# A minibinder at the strand edge of a gamma-butyrobetaine hydroxylase-like domain

Target sequence: MDKSLSPFKTQSWPTEIRYKKKLNTLEIDFDDGVSYSYSAELLRVESPSAEIRGHDGEKKIIGGCINVSIKDIQSVGNYAIRLVFNDGHDTGIFSWSYLRYLGDNRDKIWAKYLNELEKNGQSRDL

Starting minibinder sequence: MYFVTFFDPDKNRLIIRIFQGSFEEIEKYLKKKGYILVSKEGYSYRYRKKDGTTANVRPDLDE

In silico complex, binder last:
Amino acid sequence: MDKSLSPFKTQSWPTEIRYKKKLNTLEIDFDDGVSYSYSAELLRVESPSAEIRGHDGEKKIIGGCINVSIKDIQSVGNYAIRLVFNDGHDTGIFSWSYLRYLGDNRDKIWAKYLNELEKNGQSRDL
Amino acid sequence: MYFVTFFDPDKNRLIIRIFQGSFEEIEKYLKKKGYILVSKEGYSYRYRKKDGTTANVRPDLDE
């Protein structure tokens, strides 16, 4: 493994990724033994796609995603997956380092998201 | 080295493995397991088995 990546990028790789349709969750096992579970909703609202950013590049908070599910998982290079969501969003490319970041910080990210929705008068519901 | 990604659509399961061997060794392994090459796009080679499972072989590139 080439270790030339910057120090803020993860060094671990996922060894298995599973989507559980009944739970609408993506499960990821990493090569260091850590495993995380991500709701499809979390992945949708935290998608790194440009379409969820405002005109100044700041992340746009989106609601209405409580029932979103993942339709397809596609490899992108050797460093990421593309997730195809049932609402038509398919431009988000989730790198291994970003997925690890989301897992490591899931509770904090989710709490912040819920707070931002409330501040904007938005809802998780359609 | 190569990343080999196996996808089982019935279980919605993606398995990611890093192989240090040559492309020829990987292809021999896949063919022994019943995989048949179905497409090539750029540096990515996609294989499929009769049960619908796929394998995607891609070299470790600096991208």

The target is a gamma-butyrobetaine hydroxylase-like N-terminal domain-containing protein from Pseudomonadota. Strand 2 of the 63-residue binder pairs with a target strand through backbone hydrogen bonds to Thr15, Ile17 and Tyr19. Binder strands 1 and 5 meet the target loop around Asn78, while binder Phe3 and Ile18 rest against target Trp13.

All structures and binding outcomes here are computational predictions, not measurements. Each step mutates the best design so far, called the incumbent, and is compared with it.

## Around the target's Ser75–Asn78 segment

Step 1 combines R17M and R58K. Binder Arg17 hydrogen-bonds to the backbone of target Thr15, and binder Arg58 lies against target Gly77 and Asn78. Predicted binding is weaker, so the starting design stays. The variant cannot be placed reliably, leaving the cause unresolved.

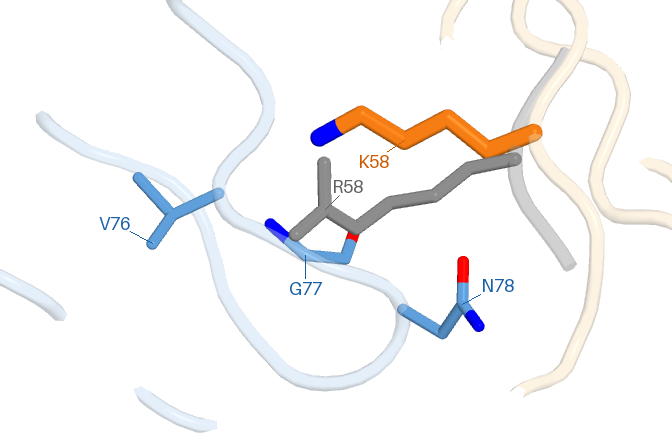
R58K beside target Val76, Gly77 and Asn78, with the old side chain gray, the new one orange and target residues blue. In every panel, a dashed line is a polar contact in that particular model; the text follows the consensus of the predictions, so the two can differ.

Step 2 makes R58A alone, shortening the side chain that meets target Gly77 and Asn78. Predicted binding is stronger, and the variant becomes the incumbent. Ala58 only grazes the loop, while binder Leu14 gains contact with target Ile73. A long, charged chain at position 58 may cost more to accommodate than its contacts return.

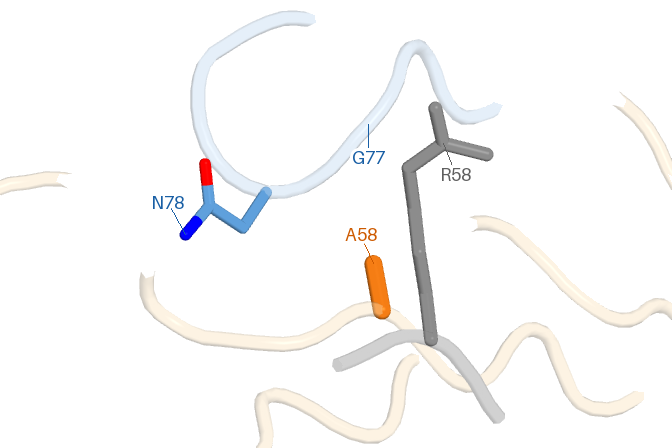
R58A beside target Gly77 and Asn78.

Step 3 pairs T5R with D62E. Binder Thr5 brushes target Ser75, whereas binder Asp62 has no lasting target contact. The pair weakens predicted binding and is dropped. No dependable pose emerges, so contacts cannot explain the loss.

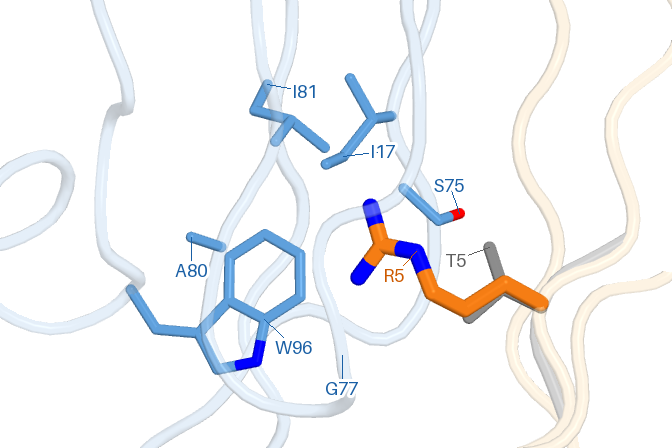
T5R, laid onto the earlier design's pose, near target Ile17, Ser75, Ile81 and Trp96.

Step 4 introduces T5W, again beside target Ser75, and E63D, at a binder terminus without a steady partner. Predicted binding is far weaker, and the incumbent stands. The pose is again uncertain. Steps 3 and 4 suggest limited room at binder position 5, although neither isolates it.

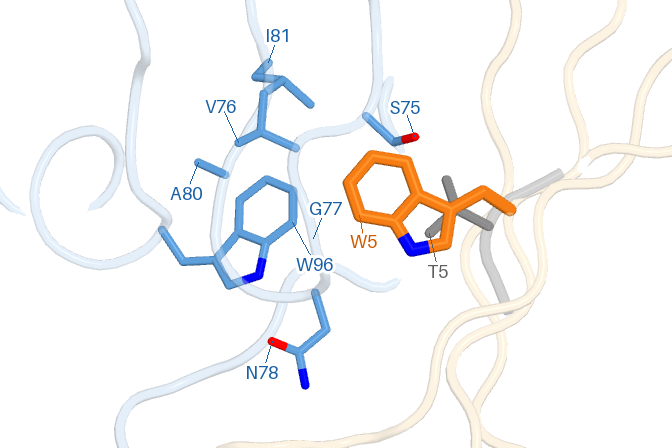
T5W near target Ser75, Asn78, Ile81 and Trp96.

## The paired strand and its surroundings

Step 5 makes N12M and L14M. Binder Asn12 contacts target Tyr19, and binder Leu14 touches target Ile17 and Ile73. Predicted binding becomes far stronger, and both mutations are carried forward.

The backbone pairing persists, while Met12 extends across target Ile70, Lys71, Asp72 and Ile73, and Met14 adds target Ser75 and Ile81. Binder Thr5 and Phe7 settle against target Ser75 and Ile73, respectively, although binder Arg13 loses target Arg18. The flexible, nonpolar methionines probably bury surface between the target's strands, but their separate shares are unknown.

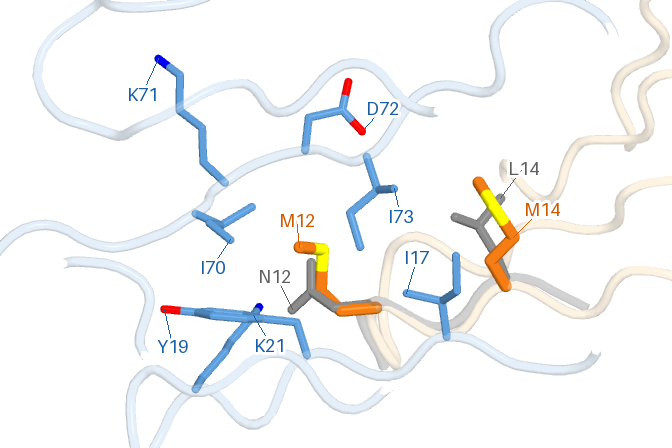
N12M and L14M among target Ile17, Tyr19 and Ile70 through Ile73.

In step 6, D60E lengthens a binder loop residue that skims target Asn78. Predicted binding is essentially unchanged, and Asp60 stays. Glu60 keeps the same charge and the same marginal contact.

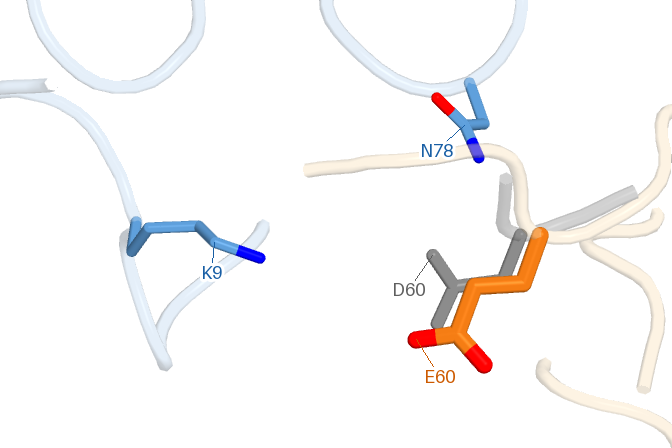
D60E with target Lys9 and Asn78.

Step 7 tests F19V at a strand 2 position with no persistent target contact. The incumbent is retained, as predicted binding hardly moves. Val19 is equally unengaged, suggesting that this position lies outside the interface.

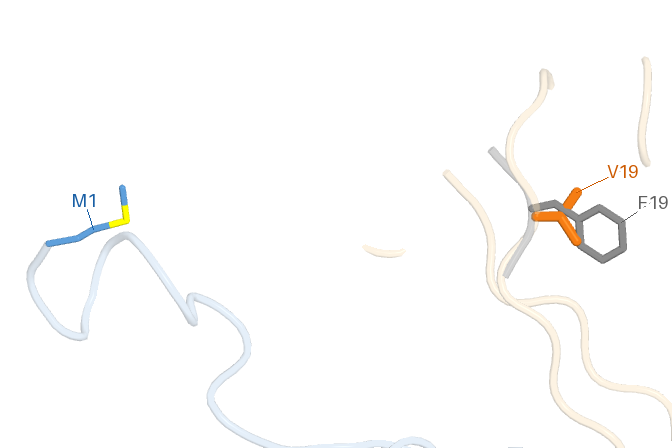
F19V with target Met1.

Step 8 combines R13Y and I16V. Binder Arg13 forms a salt bridge with target Glu16, and binder Ile16 nestles against target Pro14, Thr15, Ile17 and Trp96. The variant has weaker predicted binding and is discarded. Tyr13 touches target Arg18 and replaces the salt bridge with a hydrogen bond. Val16 no longer reaches target Ile17 or Trp96, and binder Ile18 leaves target Trp13. Lost charge pairing, reduced nonpolar burial or both could be responsible.

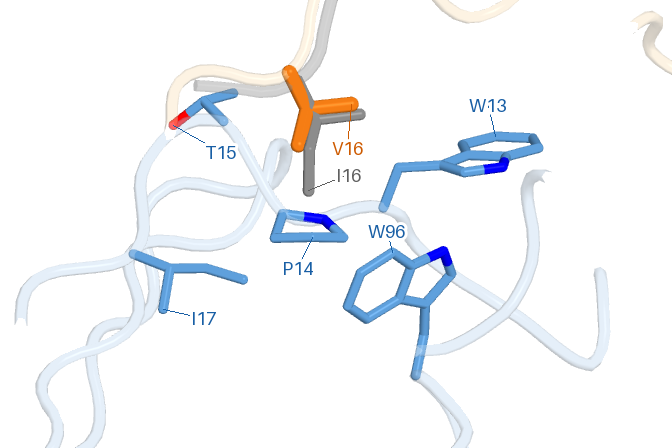
I16V among target Trp13, Pro14, Thr15, Ile17 and Trp96.

## Strands 1 and 5 and the end of strand 2

Step 9 introduces I18K and N56K. Binder Ile18 leans on target Trp13, while binder Asn56 scarcely reaches target Ser75 and Gly77. With stronger predicted binding, this variant becomes the incumbent. Lys56 hydrogen-bonds to target Ser75 and the Gly77 backbone. Lys18 keeps the Trp13 contact, which binder Ile16 now shares, and binder Thr5 loses its packing against Ser75. Lysine's longer reach to polar partners at position 56 is a plausible reason, though I18K may also contribute.

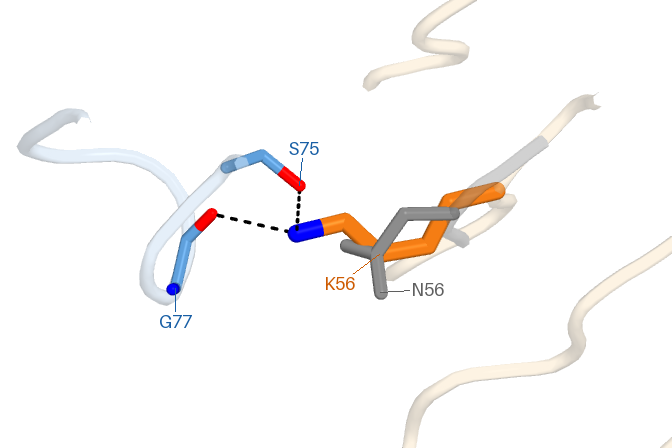
N56K beside target Ser75 and Gly77.

Step 10 makes F7Y and A58V. Binder Phe7 sits on target Ile73, and binder Ala58 lightly touches target Asn78. Predicted binding stays about level, so neither mutation is kept. Tyr7 adds hydrogen bonds to target Asp72 and the Ile73 backbone, and Val58 meets target Gly77 and Asn78. Binder Lys56 switches its backbone partner from target Gly77 to Ser75. The added hydrogen bonds may merely repay the cost of displacing water.

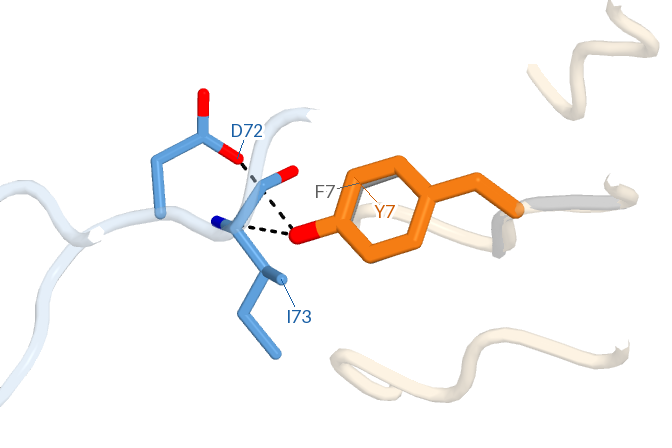
F7Y beside target Asp72 and Ile73.

## The start of strand 2 and the binder's tail

Step 11 pairs M12V with R13K. Binder Met12 spans target Tyr19 and Ile70 through Ile73, and binder Arg13 pairs with target Glu16. Predicted binding weakens, leaving the incumbent in place. Lys13 preserves the salt bridge and adds target Arg18, but Val12 falls short of target Ile70, Lys71 and Asp72. The reduced reach seems the likelier cause.

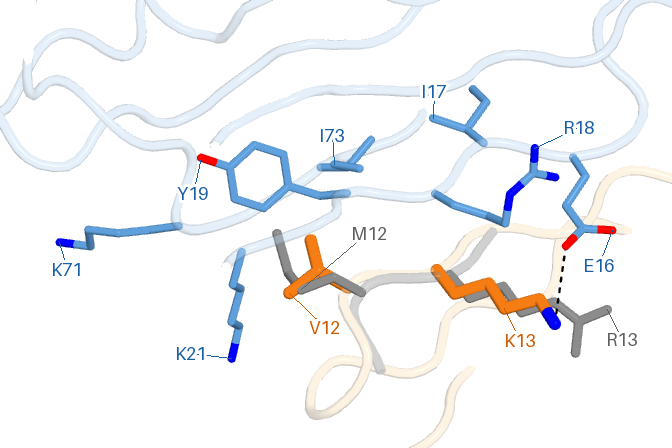
M12V and R13K near target Glu16, Arg18, Tyr19, Lys71 and Ile73.

Step 12 changes the same residues, with the same initial contacts, through M12Y and R13H. Here too predicted binding is weaker, and the pair is rejected. Tyr12 gains target Lys21 and a hydrogen bond to the Lys71 backbone, but gives up Ile70 and Asp72. His13 touches target Arg18 and hydrogen-bonds to Glu16 without a salt bridge. A rigid ring may follow this surface less well than methionine does, and the lost charge pair may also matter.

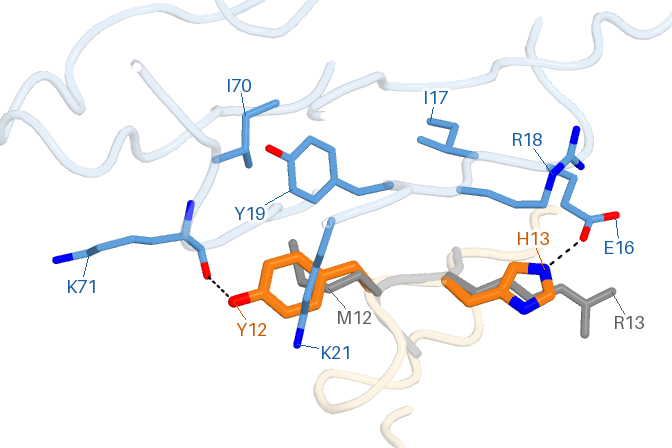
M12Y and R13H near target Glu16, Arg18, Tyr19, Lys21 and Lys71.

Step 13, E63R, reverses the charge of the binder's terminal side chain, which grazes target Lys9. There is no clear change in predicted binding, and Glu63 remains. Arg63 only brushes target Tyr79, consistent with a tail that contributes little.

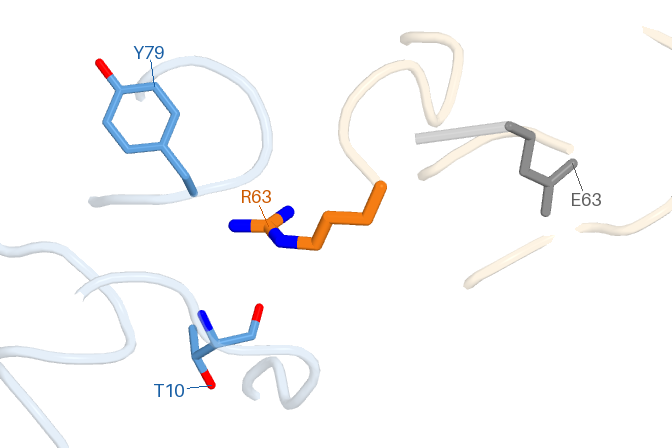
E63R near target Thr10 and Tyr79, with the old binder laid onto the new pose.

## Nonpolar contacts along strands 1 and 2

Step 14 combines F7L and I15E. Binder Phe7 covers target Ile73, and binder Ile15 lies along target Glu16. Weaker predicted binding leaves the incumbent unchanged. Both new side chains make only faint contact, while binder Met14 loses target Ile73 and binder Ile16 loses target Trp13. Leucine may be too small to replace the ring, and Glu15 may be repelled by target Glu16.

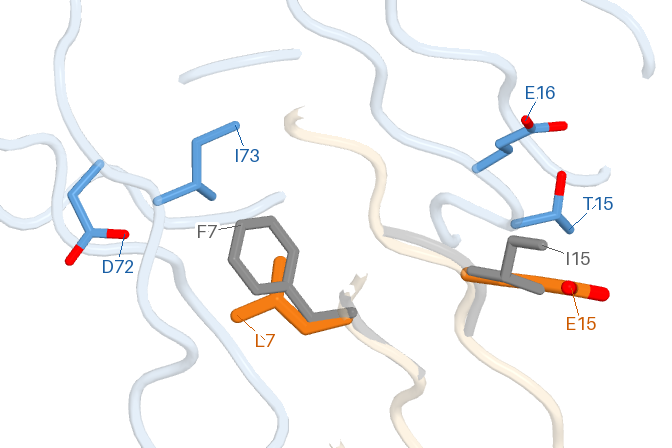
I15E and F7L with target Thr15, Glu16, Asp72 and Ile73.

Step 15 makes F3M and M14L. Binder Phe3 contacts target Trp13 and Asn78, and binder Met14 contacts target Ile17, Ile73, Ser75 and Ile81. Predicted binding is weaker, and neither mutation is adopted. Met3 keeps the same partners, but Leu14 misses Ser75 and Ile81, and binder Phe7 parts from Ile73. This suggests that methionine's reach matters at position 14, although a cost from F3M cannot be excluded.

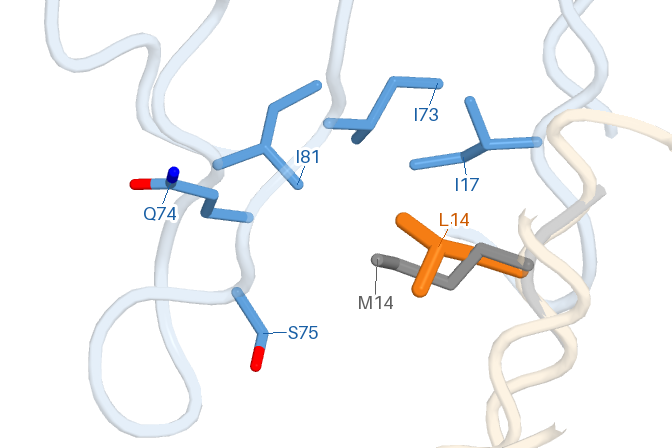
M14L among target Ile17, Ile73, Gln74, Ser75 and Ile81.

Step 16 introduces M12Y and I16W. Binder Met12 bridges target Tyr19 and the Ile70–Ile73 segment, while binder Ile16 sits among target Trp13, Pro14 and Trp96. The variant is set aside with far weaker predicted binding. Tyr12 gains target Lys21 but loses Ile70, Asp72 and Ile73, and Trp16 trades target Trp13 for Thr15 and Asn78. Binder Phe7 and Met14 lose target Ile73 and Ile81, respectively, suggesting that the bulky rings disturb neighboring packing.

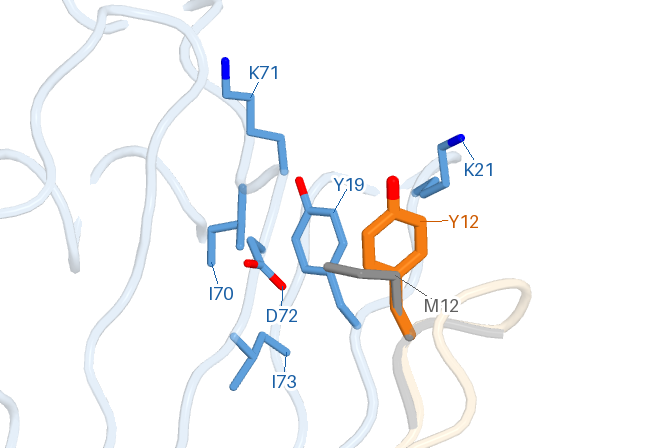
M12Y beside target Tyr19, Lys21 and Ile70 through Ile73.

Step 17 applies M12S and I16N to the same nonpolar contacts, around target Tyr19 and Trp96. Again predicted binding is far weaker, and the incumbent holds. Ser12 retains only target Tyr19, and Asn16 hydrogen-bonds to the target Pro14 backbone but leaves Trp96. Binder Phe7 and Met14 both lose target Ile73. Strand pairing survives, so the loss probably reflects small polar side chains covering nonpolar surface poorly.

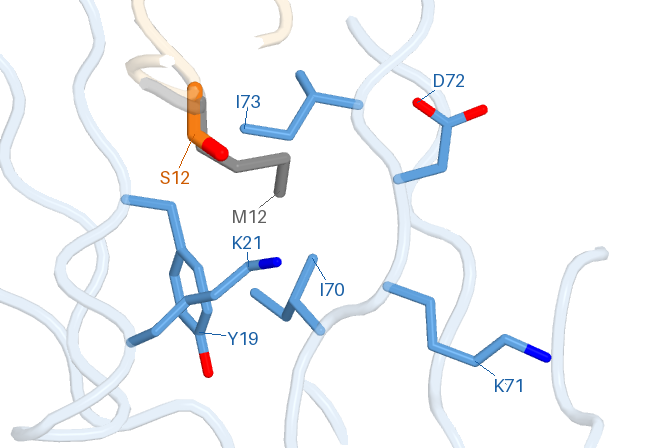
M12S beside target Tyr19, Lys21 and Ile70 through Ile73.

## The whole interface

The best design is the incumbent from step 9, carrying N12M, L14M, I18K, N56K and R58A. Its predicted binding is far stronger than that of the starting design, and its interface is modelled with confidence.

Final sequence: MYFVTFFDPDKMRMIIRKFQGSFEEIEKYLKKKGYILVSKEGYSYRYRKKDGTTAKVAPDLDE

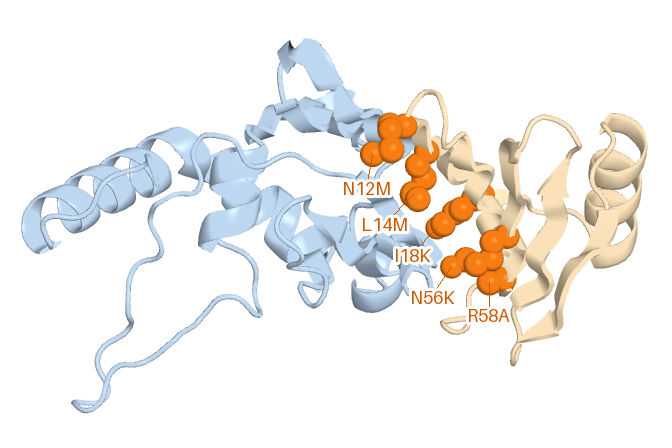
The final complex, with the target pale blue, the binder pale orange and side chains that differ from the start as orange spheres.

The predictions favor a binder strand that pairs with the target's Thr15–Tyr19 backbone and carries well-fitted nonpolar side chains. Long, flexible methionines at binder positions 12 and 14 reach across to the surface around target Ile73, and isoleucine at 16 suits the patch formed by target Trp13, Pro14 and Trp96. Phenylalanines at binder positions 3 and 7 flank this core.

Around it, the favored design has a positive residue at 13 and a nonpolar one at 15 facing target Glu16, lysine at 18 against target Trp13, lysine at 56 bonding to target Ser75 and Gly77, and a small residue at 58. Only the gain at 58 is isolated by a single mutation, so the other preferences are inferences from pairs.

The predictions argue against bulk at binder position 5, shortened or aromatic side chains at 12 and 16, an acid at 15 and a long basic chain at 58. The single mutations at 19, 60 and 63 make little predicted difference.